# Designing a nanobody against a Polynucleobacter regulator

The target is a helix-turn-helix transcriptional regulator from unclassified Polynucleobacter.

Target sequence: MTIKSRNVTSEELQGYKRPKAVCAQYPISPASLWRKVKNGSFPKPVKLSEGITAFKILDLAEWEKDPLNYKAKP

Starting nanobody, numbered sequentially along the chain: QVQLVESGGGLVQAGDSLRLSCAASGLTYSILAMGWFRQAPGREREFVASILWLTGVAYGTDSVKGRFAISRDNAKNTMYLQMNSLKPEDTAVYYCAARTLSSTGREYQYWGQGTQVTVSS

Modelled complex:
Amino acid sequence: MTIKSRNVTSEELQGYKRPKAVCAQYPISPASLWRKVKNGSFPKPVKLSEGITAFKILDLAEWEKDPLNYKAKP
Amino acid sequence: QVQLVESGGGLVQAGDSLRLSCAASGLTYSILAMGWFRQAPGREREFVASILWLTGVAYGTDSVKGRFAISRDNAKNTMYLQMNSLKPEDTAVYYCAARTLSSTGREYQYWGQGTQVTVSS
Repeated sequence: MTIKSRNVTSEELQGYKRPKAVCAQYPISPASLWRKVKNGSFPKPVKLSEGITAFKILDLAEWEKDPLNYKAKP
Repeated sequence: QVQLVESGGGLVQAGDSLRLSCAASGLTYSILAMGWFRQAPGREREFVASILWLTGVAYGTDSVKGRFAISRDNAKNTMYLQMNSLKPEDTAVYYCAARTLSSTGREYQYWGQGTQVTVSS
């Protein structure tokens, strides 16, 4: 049995964060965010529906472990 | 300038609960993760639990699994550790630590002064 934060469930681990929330947290500009996505130093987003782009929480968690050495999968 | 301040420690009986808090202030960079470490007299400091700040994903050492829960409040820059079913073996000074986006690797750069938790049998 792992210590789970009481606060993270399997549904939360399958959740998403919108680009605006990501930029607000670390304050980085949208231009910087998309540059990192393009060059593979940040996770690629997914399209949830027309006009809605977001990042999977599990992908963001992997990036958060070691941002400087993160490499996105092809 | 950066300060991490722990609170909530104390003397309790085995089986009791305590909730620790750690408030961060003076940060120049966004929090990437925060964690709890503990050190008993004559022992090396050991990892207890940590939480990734944006996602809320948490990790913990085996000895506290099922008994301790970590959480955070992004708006207050505050991390919490709920400690249930406390055992005498949990007696230690508990330290709050933080990693910011400017850090390299997985190292924690900022540390609190610690709060004493004593669990009597």

All structures and outcomes here are computed predictions, with nothing measured in a laboratory.

## CDR1 and CDR2

Problem: Is the nanobody variant with L to N at position 32 and L to P at position 54 predicted to bind worse than the starting design?

Solution: Yes, worse. Both mutations remove leucines, but neither design docks convincingly, so contacts cannot explain the result.

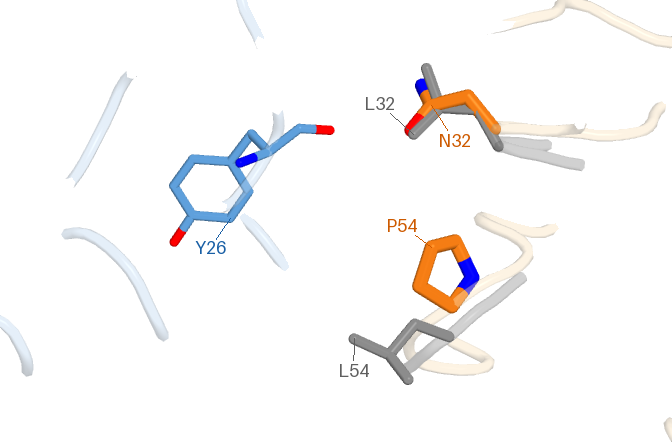
L to N at 32 and L to P at 54 near target Y26, overlaid on the variant's pose, with old side chains gray, new ones orange and target residues blue. Dashes in these pictures mark polar contacts in a single prediction; a bond that most other predictions lack is treated as absent in the text.

Problem: Say whether G to W at position 56 raises predicted binding.

Solution: It doesn't; binding is about flat. With or without this bulky ring in CDR2, the nanobody's placement is uncertain.

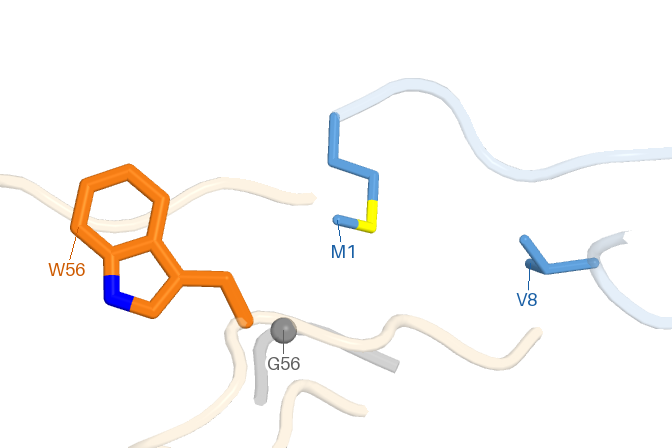
G to W at 56, with target M1 and V8.

Problem: Do L to V at position 32 and T to Y at position 55 disrupt modelled association?

Solution: Yes, association is disrupted. One side chain shrinks and the other grows, but there are no reliable contacts to show which matters.

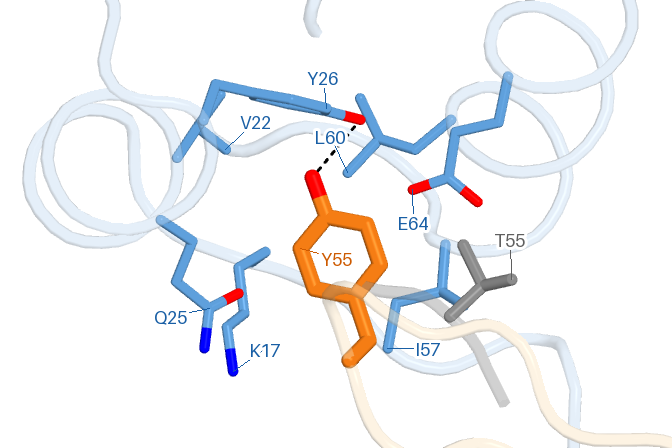
T to Y at 55, with target I57, L60 and E64.

Problem: With S to G at position 30, is predicted binding tightened or loosened?

Solution: Tightened, by the look of it, and this variant becomes the parent for further mutation. A credible binding arrangement emerges, with G30 grazing target Q25, Y26 and P27. Glycine's flexibility may help CDR1 settle.

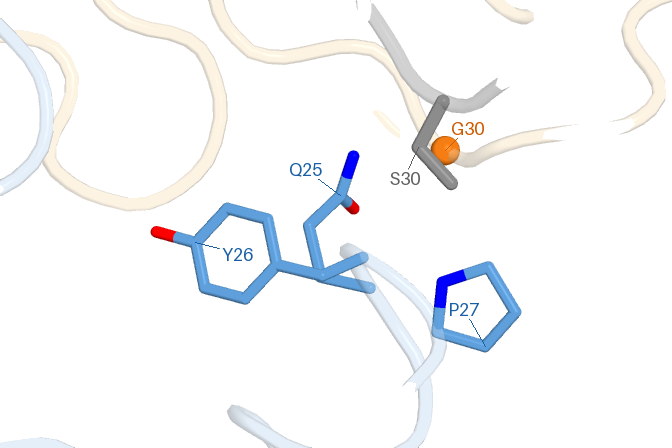
S to G at 30, with target Q25, Y26 and P27.

Problem: Can Y to N at position 29 and G to N at position 30 be regarded as beneficial for predicted engagement?

Solution: Yes, and both carry forward. Y29 brushes target Y26 and P27; N29 also brushes A24 and Q25, while N30 grazes only Q25. Elsewhere, new hydrogen bonds link the binder's W53 backbone to target E64, and binder R99 to the target's K65 backbone, so the benefit may be indirect.

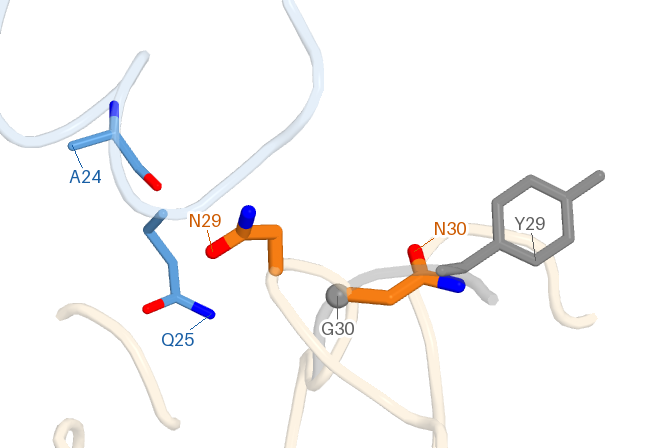
Y to N at 29 and G to N at 30, overlaid on the variant's pose near target A24 and Q25.

## Around target Q25, Y26 and D66

Problem: Is the variant with I to T at position 31 and R to Y at position 106 expected to bind worse than the parent?

Solution: Yes, far worse, with no dependable placement. In the parent, I31 makes a backbone hydrogen bond to target Q25, and R106 forms a salt bridge with target D66, which neutral tyrosine cannot reproduce.

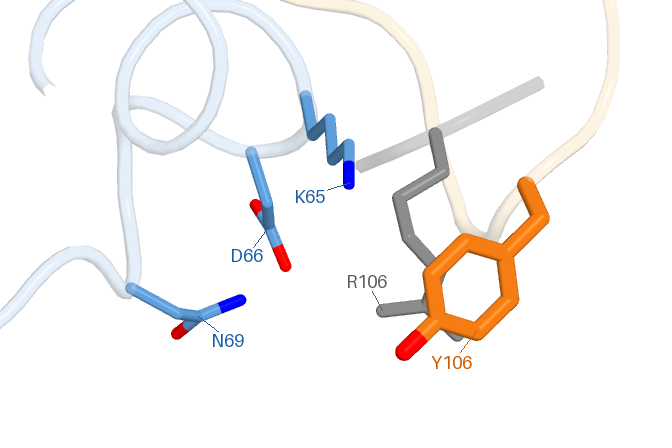
R to Y at 106, overlaid on the parent's pose near target D66.

Problem: Say whether R to G at position 106 raises computed binding.

Solution: It doesn't; it lowers it, and docking becomes uncertain. Glycine offers neither the charge nor the packing that arginine supplies to target D66, which probably explains the decline.

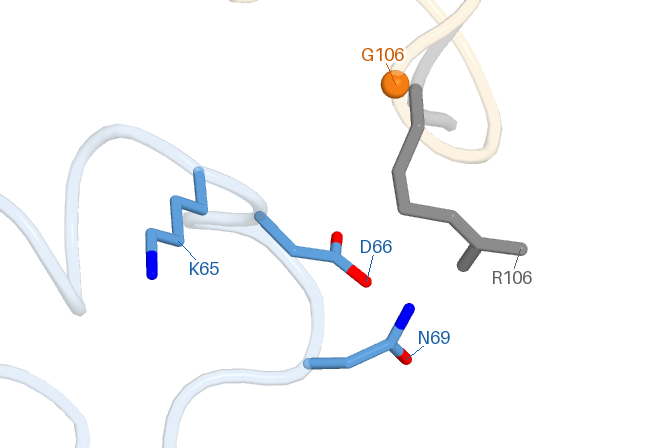
R to G at 106, overlaid on the parent's pose near target K65, D66 and N69.

Problem: Do N to E at position 29, L to K at position 32 and L to N at position 54 disrupt predicted association?

Solution: Yes, severely, leaving no convincing complex. The parent's N29 makes only glancing contact, but L32 rests against target Y26, E64 and P67, and L54 against V22, Q25 and Y26. Polar replacements plausibly suit these partly nonpolar surfaces poorly.

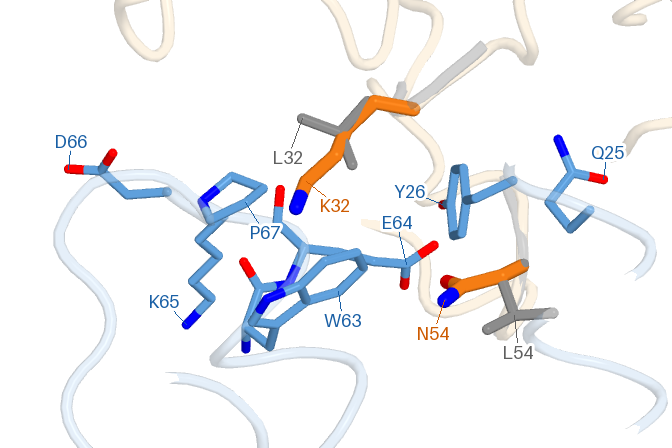
L to K at 32 and L to N at 54, overlaid on the parent's pose near target Y26 and E64.

Problem: With N to S at position 30, L to N at position 32 and V to P at position 57, is modelled binding tightened or loosened?

Solution: Greatly loosened, it seems, and the placement is unresolved. N30 has little contact to lose, but L32's packing and V57's contact with target A61 are both at stake. Proline may also distort CDR2.

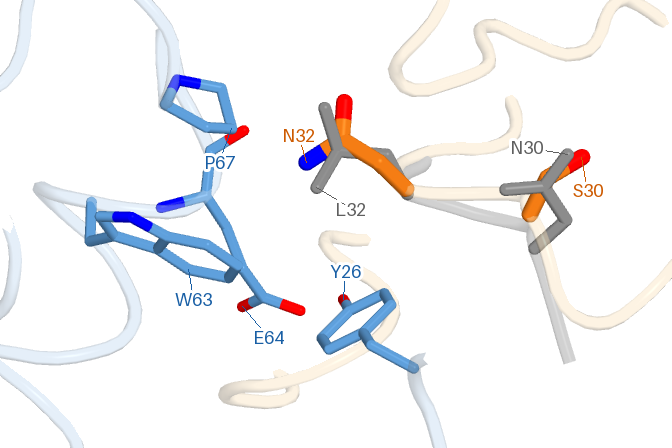
N to S at 30 and L to N at 32, overlaid on the parent's pose near target Y26 and P67.

Problem: Can N to Y at position 29, N to K at position 30 and L to D at position 32 be considered beneficial for predicted engagement?

Solution: No, the set is highly detrimental, and reliable docking disappears. Both asparagines only skim the target, whereas aspartate replaces a packed leucine near target E64, possibly repelling it.

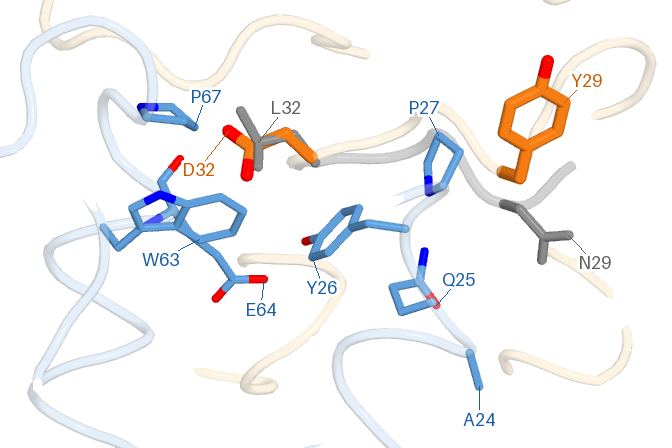
N to Y at 29 and L to D at 32, overlaid on the parent's pose near target Y26 and E64.

## The loops facing target A24 to P27 and I57 to L68

Problem: Is the variant with I to T at position 31, T to N at position 55 and L to Y at position 101 predicted to bind worse?

Solution: Yes, far worse, without a settled placement. The parent's T55 nestles against target I57, L60 and A61 and hydrogen-bonds to E64, while L101 meets target Y26, W63 and P67. Either site may resist reshaping, though no mutation can be singled out.

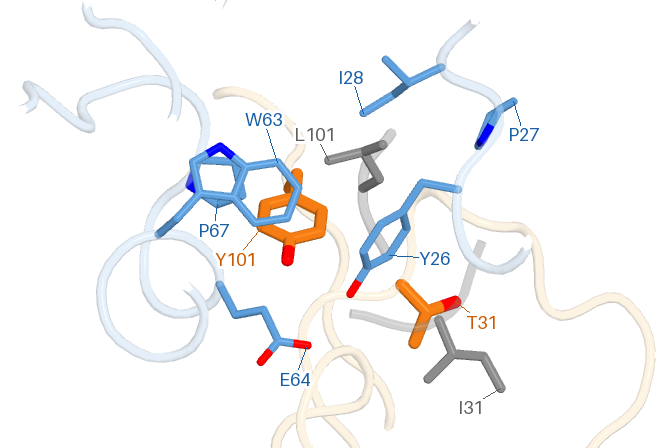
I to T at 31 and L to Y at 101, overlaid on the parent's pose near target Y26 and W63.

Problem: Say whether N to Y at position 29, A to S at position 33 and T to S at position 104 raise expected binding.

Solution: They don't; binding is roughly flat, and the parent stays. Y29 skims target A24 and Q25, position 33 still lacks steady contact, and S104 gains only a faint touch of target L68. All three appear peripheral here.

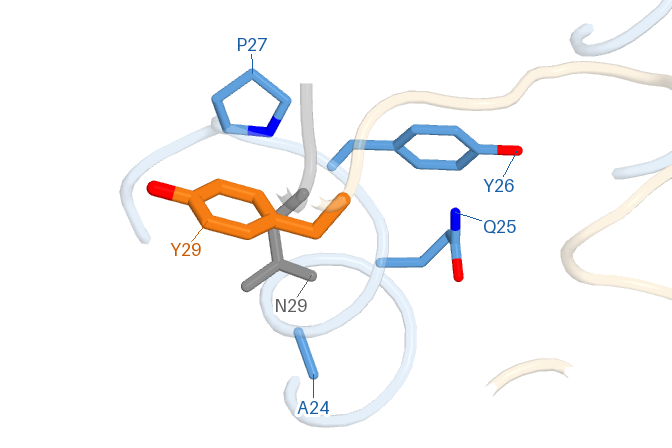
N to Y at 29, with target A24 through P27.

Problem: Do T to I at position 55, R to L at position 99 and R to P at position 106 disrupt computed association?

Solution: Yes, badly, and no trustworthy arrangement remains. The new side chains cannot supply T55's hydrogen bond to target E64, R99's bonds to the target's E64 and K65 backbone, or R106's salt bridge. These combined polar losses are a likely cause.

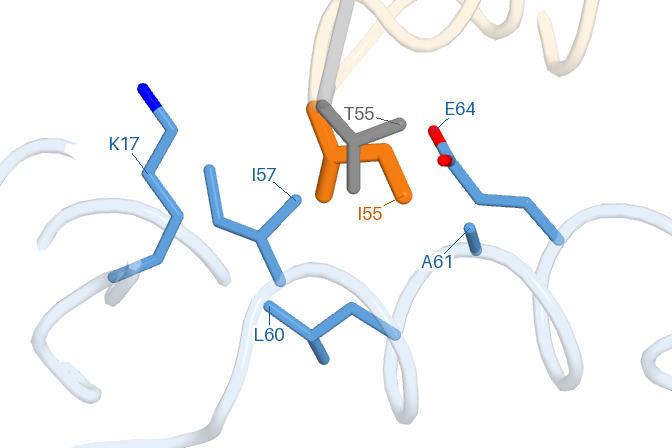
T to I at 55, overlaid on the parent's pose near target I57, L60 and E64.

Problem: With L to A at position 32 and G to E at position 105, is predicted binding tightened or loosened?

Solution: Much loosened, apparently, with docking in doubt. Alanine may leave a gap where leucine meets target Y26 and P67, while glutamate adds bulk and charge where glycine grazes target L68.

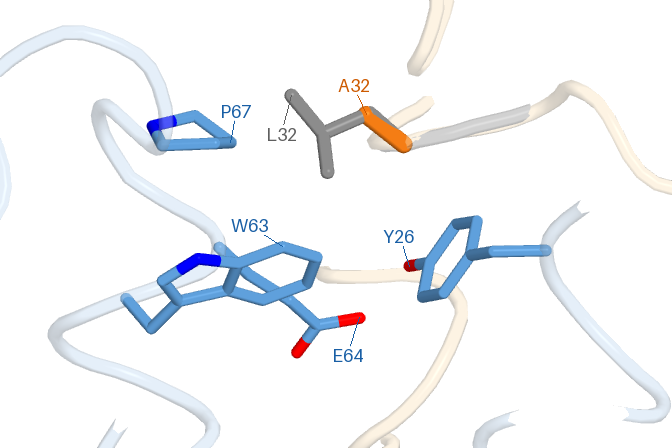
L to A at 32, overlaid on the parent's pose near target Y26, E64 and P67.

Problem: Can L to Y at position 32, L to P at position 101 and R to Q at position 106 be regarded as beneficial for modelled engagement?

Solution: No, they are strongly detrimental, leaving the complex ill-defined. Reshaping both leucines against target Y26 and P67 while removing the charge facing target D66 probably sacrifices too much.

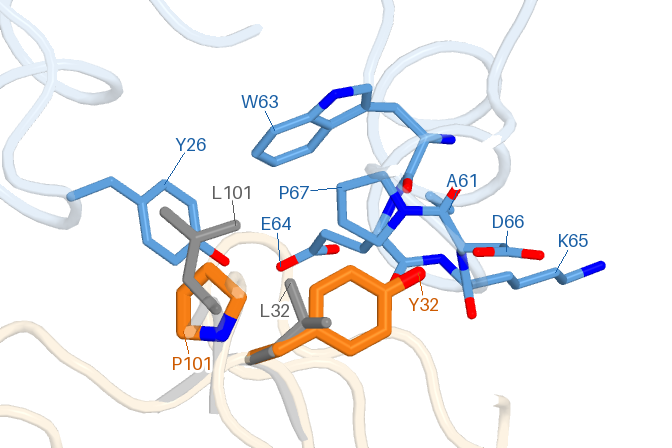
L to Y at 32 and L to P at 101, overlaid on the parent's pose near target Y26, W63 and P67.

Problem: Is the variant with only G to E at position 105 predicted to bind worse than the parent?

Solution: Yes, worse. Glycine's light touch on target L68 goes, and glutamate finds no steady partner. So small a contact change hardly explains the decline.

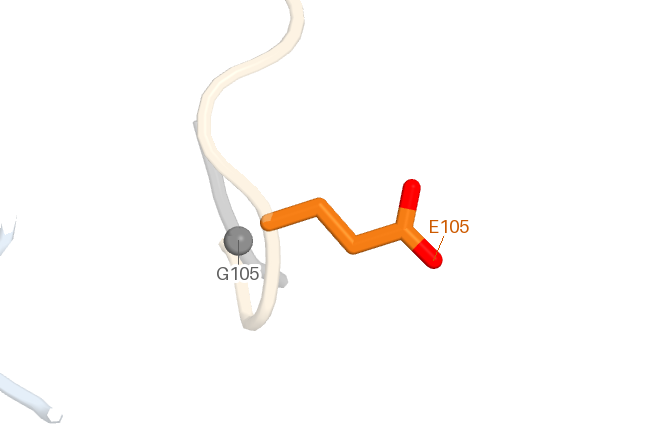
G to E at 105, overlaid on the variant's pose, with no target residue close enough to draw.

Problem: Say whether L to S at position 101 raises predicted binding.

Solution: It doesn't; it lowers it sharply, and the placement becomes unreliable. Small, polar serine presumably cannot replace leucine against the rings of target Y26, W63 and P67.

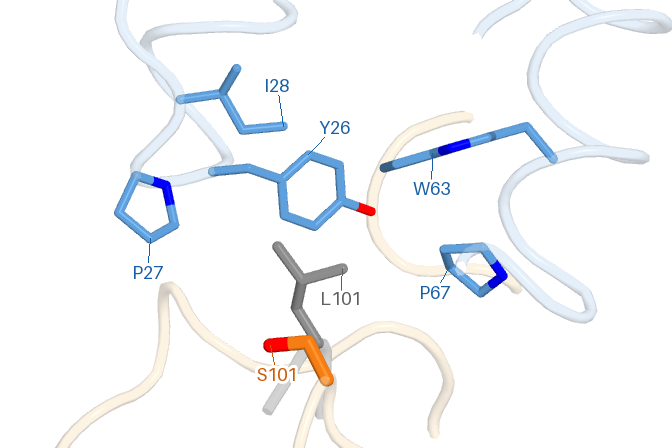
L to S at 101, overlaid on the parent's pose near target Y26, W63 and P67.

Problem: Do L to A at position 32, W to Q at position 53 and G to E at position 105 disrupt modelled association?

Solution: No, association is strongly promoted, and all three are kept. The nanobody shifts: A32 only brushes target Y26 and E64, Q53 retains the backbone hydrogen bond to E64, and binder E105, L52 and R99 now press against target K65. Binder N29 settles onto target P27, while I31 loses its bond to target Q25 and R106 its packing against target D66.

Without the mutation at 53, the other two fare far worse than the parent, so it makes the difference in this combination. Removing the bulky tryptophan may permit the shift; its effect alone is untested.

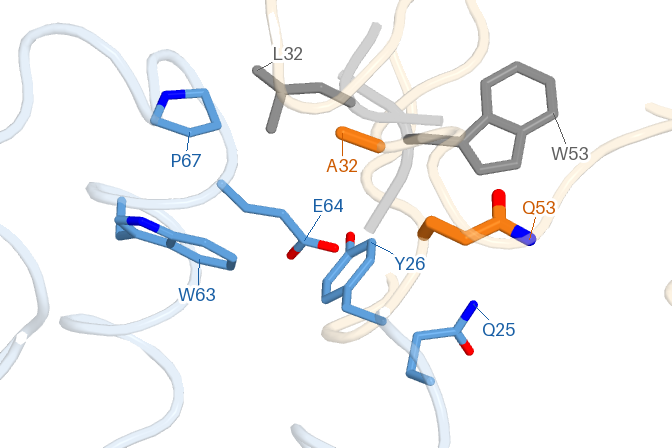
L to A at 32 and W to Q at 53, with target Y26, E64 and P67.

## The whole interface

The best design carries N29, N30, A32, Q53 and E105, and is predicted to bind far better than the start.

Final sequence: QVQLVESGGGLVQAGDSLRLSCAASGLTNNIAAMGWFRQAPGREREFVASILQLTGVAYGTDSVKGRFAISRDNAKNTMYLQMNSLKPEDTAVYYCAARTLSSTEREYQYWGQGTQVTVSS

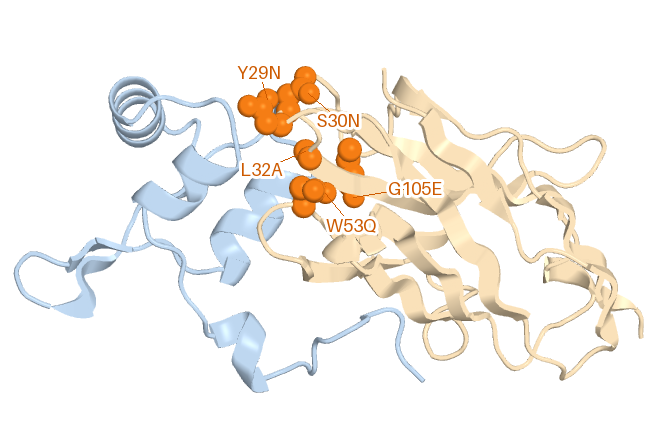
The final complex, with the target pale blue, the binder pale orange and side chains differing from the start as orange spheres.

The predictions favor nonpolar packing around target Y26, supplied by binder L54 and L101, and around target A61, supplied by binder L52, T55 and V57. They also favor hydrogen bonds to target E64 from the binder's backbone at 53 to 55, threonine at 55 and arginine at 99. Binder L52, Y59, R99 and E105 surround target K65, while asparagines at binder positions 29 and 30 meet target P27.

They disfavor serine at binder position 101 and, before the shift, losing arginine at 106. Every variant replacing binder L32 while retaining W53 fares worse; alanine at 32 and glutamate at 105 are favored only together with glutamine at 53.